# Designing a nanobody against an archaeal core-binding domain

The target is a core-binding (CB) domain-containing protein from a Candidatus Bathyarchaeota archaeon.

Target sequence: MGIYDYEERLRWYRRIIKHLRNSGLALRFLDHLAVLGLSVARISKYASHLPALLRVIDFDLADATREYVERVVAWINSQPYKEWTKHDKKLVLRKLIQYAKYGSCEKRG

Starting nanobody, numbered sequentially rather than by an antibody scheme: EVQLVESGGGLVQPGGSLTLSCAASGFIYSDDIMAWYRQAPGKKRELVAAILTKDVTTYMDSVKGRFTISRDNAKNSVYLQMNSLRAEDTAVYYCARIDGDEGDLVSWGQGTLVTVSS

All structures and outcomes here come from comparing computed models of the interface, and none is measured.

1. The first variant pairs Asp31Trp in the binder's CDR1 loop with Asp101Ser in CDR3. Asp31 rests against target Ala52 and hydrogen-bonds to target Tyr81, while the backbone of Asp101 bonds to target Thr85. With both mutations, the binder is predicted to hold the target less firmly, so the starting design remains the current lead. No reliable pose emerges, and neither mutation can be blamed individually.

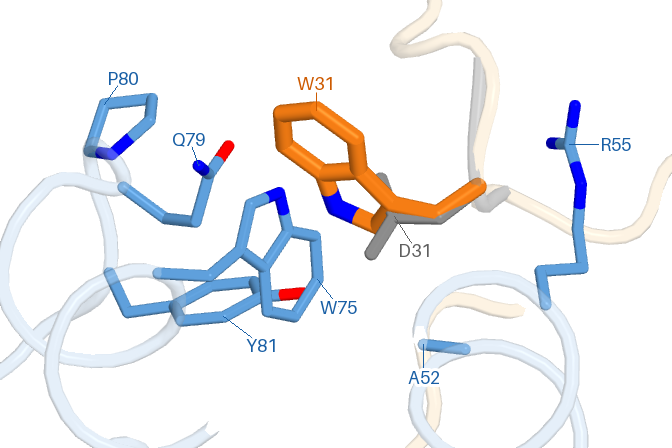
Asp31Trp near target Ala52, Arg55 and Tyr81, with the old side chain gray, the new one orange and target residues blue. These views use one predicted model apiece and draw its polar contacts as dashes; the text goes by what most predictions agree on, which may be fewer bonds.

2. Ile33Met changes a CDR1 residue that lies against target Tyr13, Ile16 and Pro51. Carrying it, the binder has weaker predicted binding than the current lead. Methionine keeps Tyr13 and Ile16 but loses Pro51, suggesting that branched isoleucine fits better. Elsewhere, a new backbone hydrogen bond may be offset by binder Asp101 approaching the like-charged target Asp88.

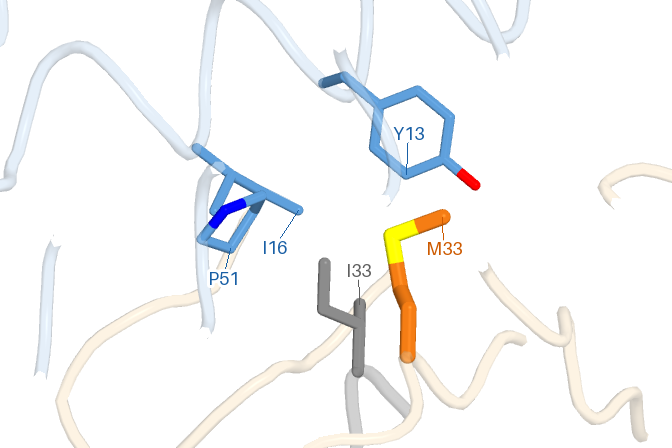
Ile33Met beside target Tyr13, Ile16 and Pro51.

3. Thr58Val alters a CDR2 residue touching target Arg15 and Ile16. The computed verdict is improved binding, and this variant becomes the current lead. Valine keeps both neighbors while swapping a hydroxyl for a methyl, which probably suits their nonpolar surfaces. CDR3 also gains hydrogen bonds to target Tyr13, Lys82 and Lys89, so the benefit may not be purely local.

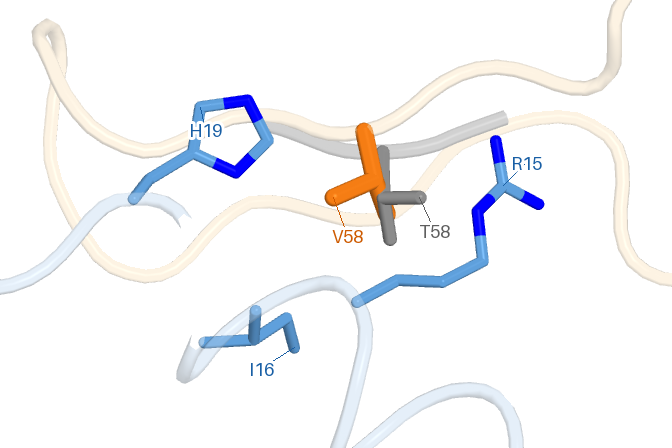
Thr58Val beside target Arg15, Ile16 and His19.

4. Asp104Phe replaces a CDR3 residue that hydrogen-bonds to target Tyr13 and Ser44 and, through its backbone, to target Arg9. Predicted affinity drops sharply. There is no dependable pose to inspect, but losing the side chain's polar contacts without compensation is a plausible cause.

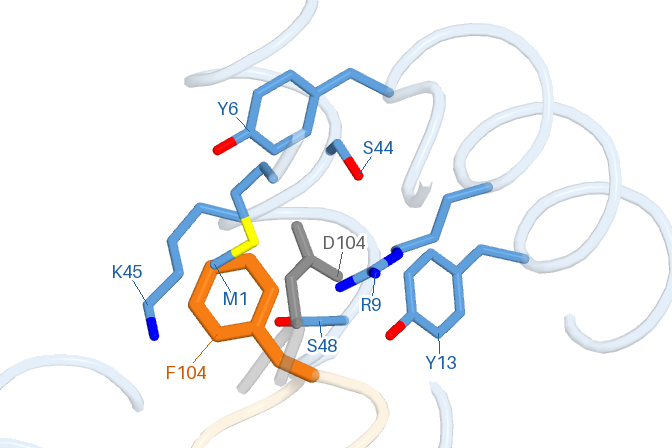
Asp104Phe among target Arg9, Tyr13, Ser44 and Lys45.

5. Next, Asp104Trp changes the same aspartate, together with Ile98Glu at a CDR3 position touching target Trp12 and Tyr13. The binder bearing both is expected to engage the target about as tightly as the current lead, and neither is kept. Glu98 only grazes Tyr13, while Trp104 lies against target Ile3 and Arg9 and retains the backbone bond. New packing may balance lost contacts, including a salt bridge from binder Glu102 to target Lys82, but the two mutations' effects cannot be separated.

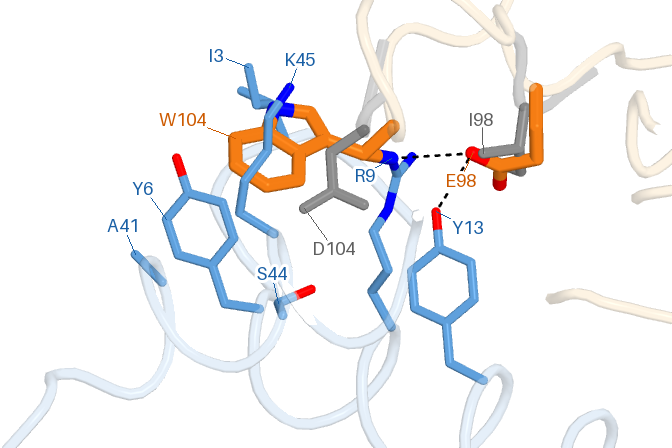
Asp104Trp and Ile98Glu with target Ile3, Arg9 and Tyr13.

6. Ser30Asp in CDR1 comes with Val56Leu in CDR2. The backbone of Ser30 bonds to target Arg55, and Val56 touches target Ile16 and His19. With this pair, the modelled binder holds the target far less firmly. It has no trustworthy pose, so contacts cannot say which mutation is responsible.

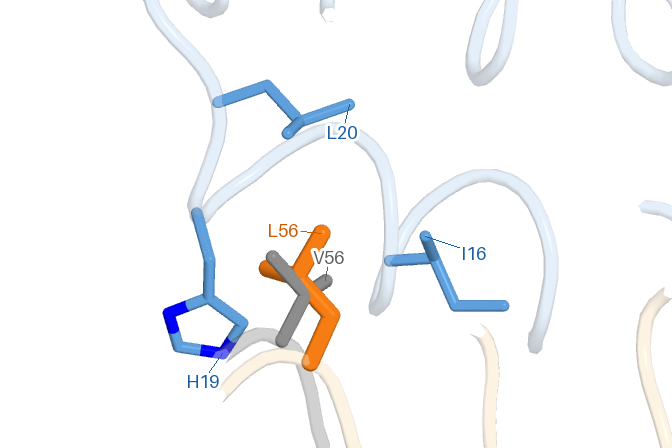
Val56Leu beside target Ile16, His19 and Leu20.

7. Leu52Glu puts a charge on a CDR2 position that sits against target Ile16 and Arg55. Carrying it, the binder is severely impaired in predicted binding. The pose is uncertain, but the cost of burying a carboxylate beside Ile16 probably outweighs any attraction to Arg55.

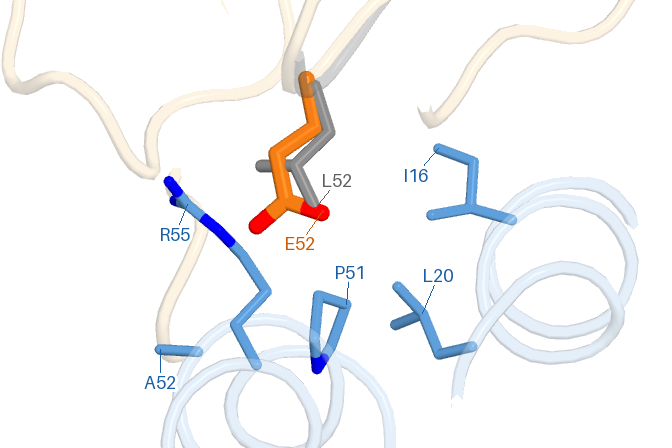
Leu52Glu laid onto the earlier design's pose, near target Ile16, Leu20 and Arg55.

8. Gly103Leu adds a side chain where CDR3 only brushes target Tyr13, Lys45 and Ser48. The computed verdict is greatly reduced binding, with no convincing pose. Light contact need not mean spare room: leucine may crowd the site, or the loop may need glycine's backbone freedom.

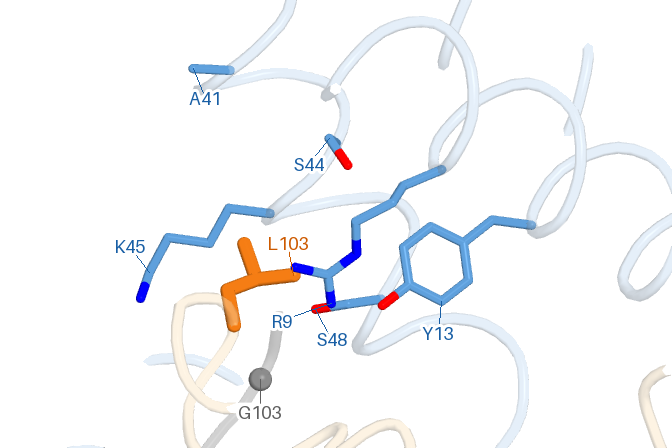
Gly103Leu near target Tyr13, Lys45 and Ser48.

9. Val106Leu lengthens a CDR3 side chain that leans on target Arg9. Predicted affinity falls steeply. The complex cannot be placed reliably, which leaves unexplained why so conservative a mutation costs so much.

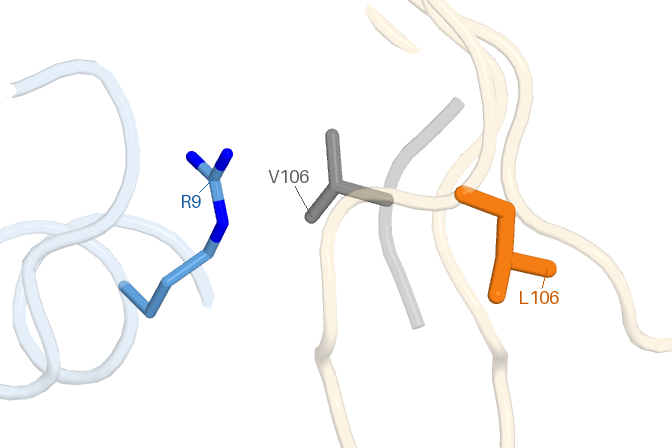
Val106Leu beside target Arg9.

10. Leu52Val shortens the side chain facing target Ile16 and Arg55. The binder bearing it is expected to engage the target less tightly than the current lead does. Valine still reaches both residues but probably fills the space less well. The hydrogen bonds from binder Ser30 to target Arg55 and from binder Asp104 to target Tyr13 also disappear.

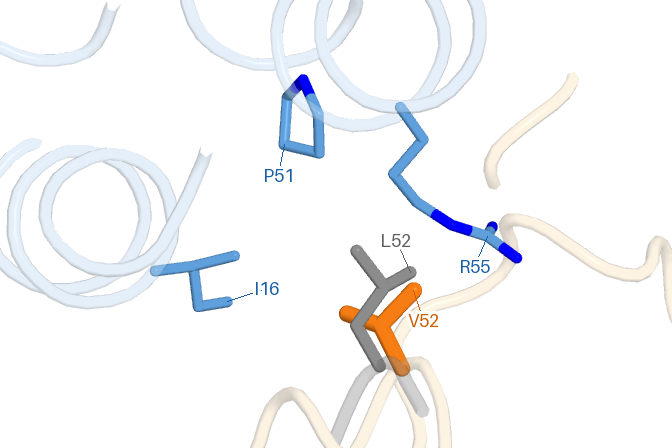
Leu52Val with target Ile16, Pro51 and Arg55.

11. Leu52Phe offers the same target residues, Ile16 and Arg55, an aromatic ring. With it, the binder is predicted to hold the target more firmly and becomes the current lead. Phenylalanine keeps both contacts and extends to target Leu20 and Pro51. Filling this largely nonpolar patch appears to outweigh losing the backbone bond from binder Ser30.

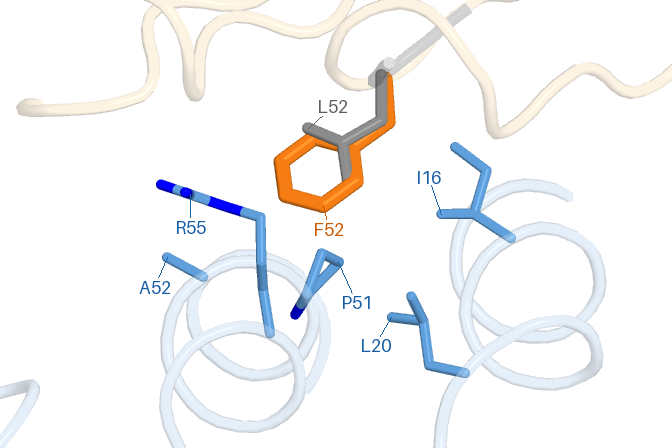
Leu52Phe among target Ile16, Leu20, Pro51 and Arg55.

12. Phe52Tyr adds a hydroxyl to the ring that now meets target Ile16, Leu20, Pro51 and Arg55. Carrying it, the binder falls far behind the current lead in predicted binding. Tyrosine gains a hydrogen bond to the backbone of target Ala52 but loses Leu20. Accommodating the hydroxyl may shift the ring or carry a burial cost that the bond does not repay.

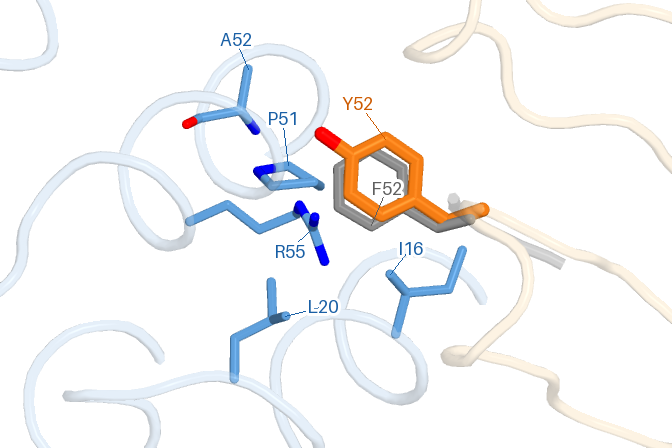
Phe52Tyr with target Ile16, Leu20, Ala52 and Arg55.

13. Asp104Tyr replaces an aspartate that, in the current lead, touches target Tyr6 and forms a salt bridge with target Arg9. The computed verdict is much weaker binding, without a credible pose. As with phenylalanine, the ring probably fails to make up for lost polar contacts. Tryptophan may have managed that through packing, though it appears only alongside Ile98Glu.

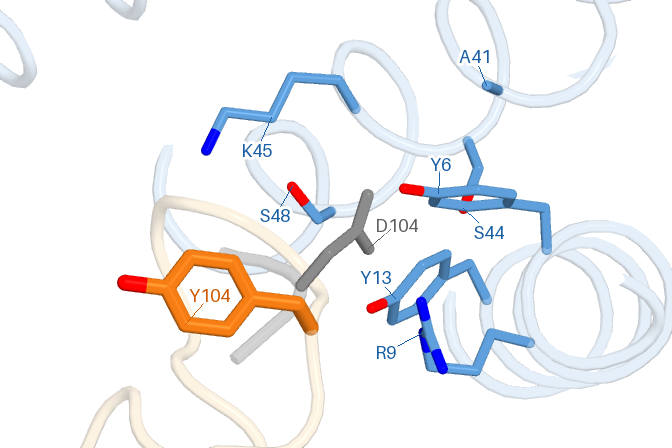
Asp104Tyr laid onto the earlier design's pose, near target Tyr6, Arg9 and Tyr13.

14. Tyr29Arg in CDR1 is paired with Gly100Ser in CDR3. The old residues only skim target Pro80 and Lys89, respectively. Predicted affinity rises, and both mutations join the current lead. Arg29 lies against target Tyr81, Ser100 bonds to Lys89 through both backbone and side chain, and binder Ser30 regains its bond to target Arg55. Firmer contact at either position could explain the gain.

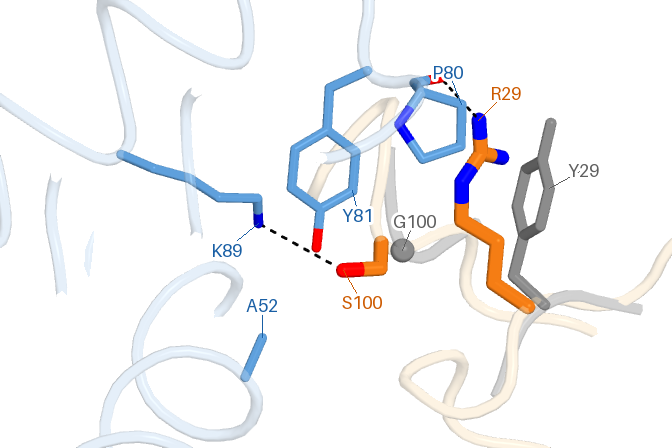
Tyr29Arg and Gly100Ser with target Pro80, Tyr81 and Lys89.

15. Ile98Phe enlarges a CDR3 residue that now rests on target Tyr13. The binder bearing it is expected to engage the target more tightly, and it takes over as the current lead. The ring keeps Tyr13 and adds target Arg9, probably because a broad, flat side chain can span the two.

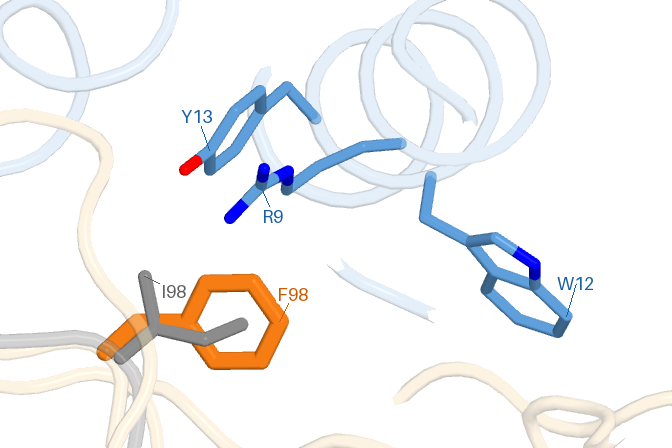
Ile98Phe beside target Arg9, Trp12 and Tyr13.

16. Ser30Glu changes the residue whose backbone bonds to target Arg55. With it, the modelled binder holds the target about as firmly as before, so serine stays. A salt bridge to Arg55 replaces the backbone bond, apparently an even trade.

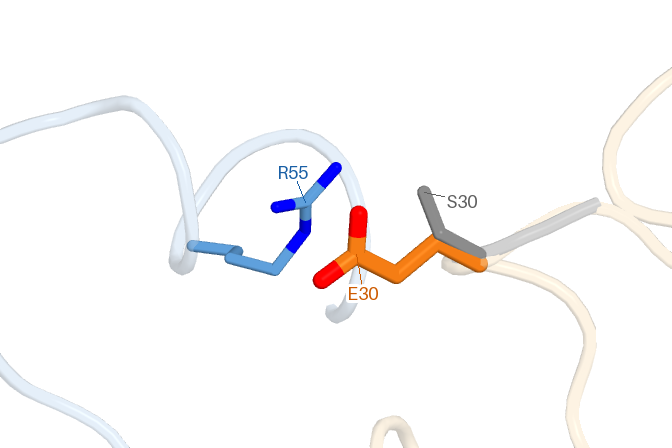
Ser30Glu beside target Arg55.

17. Arg29Tyr restores the original residue where arginine touches target Tyr81 and bonds to the backbone of target Pro80. Carrying it, the binder is heavily impaired in predicted binding. Tyrosine still bonds to Pro80 but loses Tyr81, and binder Ser100 loses its side-chain bond to target Lys89. Arg29 therefore matters in its own right, perhaps partly by supporting CDR3's contacts.

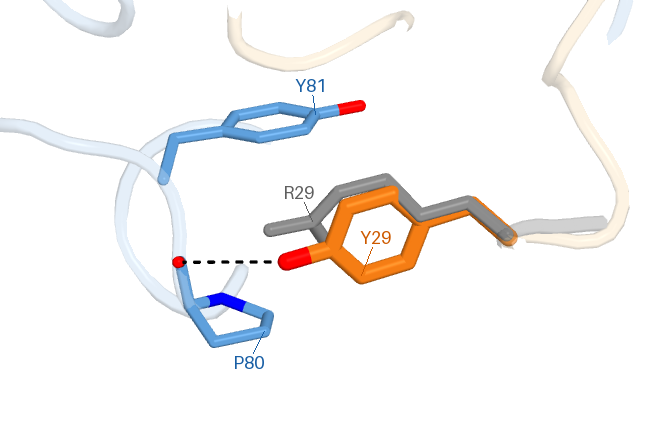
Arg29Tyr beside target Pro80 and Tyr81.

18. Phe98His puts a smaller, more polar ring where phenylalanine meets target Arg9 and Tyr13. The computed verdict is essentially unchanged binding, and phenylalanine stays. Histidine touches Arg9 and hydrogen-bonds to Tyr13, suggesting that either ring can link these residues.

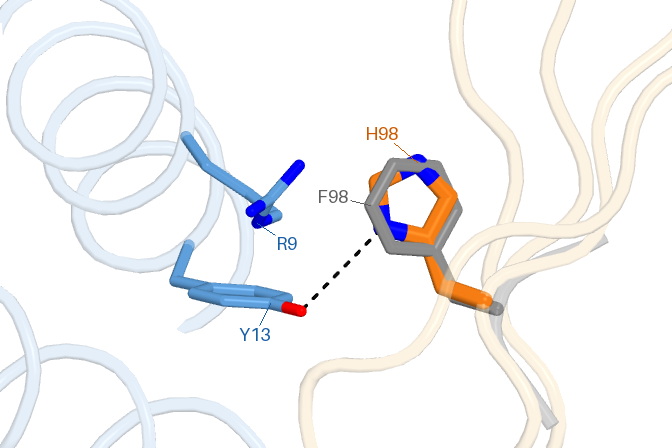
Phe98His beside target Arg9 and Tyr13.

19. Asp31Gly removes the side chain that touches target Ala52 and hydrogen-bonds to target Tyr81. Predicted affinity goes down, so the current lead stands. Glycine makes only glancing contact with target Arg55, and binder Ser100 again loses its side-chain bond to target Lys89. These losses probably outweigh the contacts gained elsewhere.

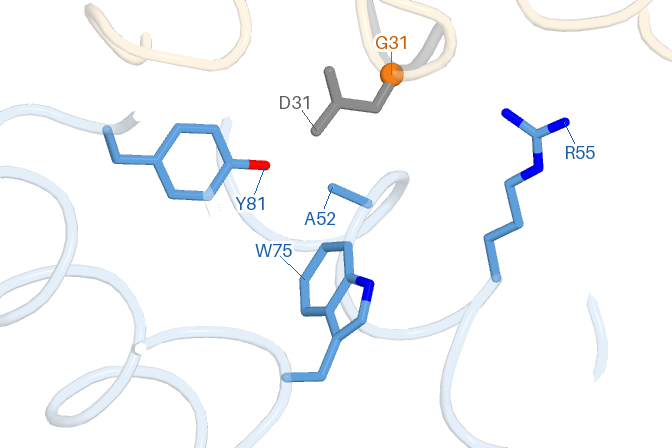
Asp31Gly near target Ala52, Arg55 and Tyr81.

The best design overall is variant 15, which carries Tyr29Arg, Leu52Phe, Thr58Val, Ile98Phe and Gly100Ser. Its predicted binding is far better than the starting nanobody's, and its interface is modelled with confidence.

Final sequence: EVQLVESGGGLVQPGGSLTLSCAASGFIRSDDIMAWYRQAPGKKRELVAAIFTKDVTVYMDSVKGRFTISRDNAKNSVYLQMNSLRAEDTAVYYCARFDSDEGDLVSWGQGTLVTVSS

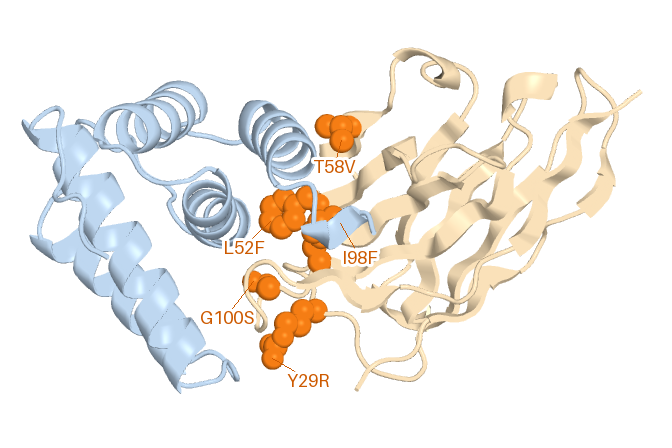
The whole final complex, with the target pale blue, the binder pale orange and side chains that differ from the start as orange spheres.

The predictions favor a binder that covers the target's Ile16 region with well-fitted nonpolar side chains: isoleucine at binder position 33, phenylalanine at 52 and valine at 58. At binder position 98, they favor a ring that reaches target Arg9 and Tyr13, with phenylalanine and histidine doing about equally well.

Around target Pro80, Tyr81 and Lys89, they favor polar partners: binder Arg29, Asp31 and possibly Ser100, whose contribution is never isolated. Binder Asp104 is also worth keeping for its salt bridge to target Arg9 and hydrogen bonds to target Tyr13 and Ser44.

The binder mutations they disfavor include glutamate, valine or tyrosine at 52, phenylalanine or tyrosine at 104, leucine at 103 or 106, methionine at 33, glycine at 31 and a return to tyrosine at 29. A new hydrogen bond or salt bridge is no guarantee of better predicted binding here, so weigh it against the contacts it displaces.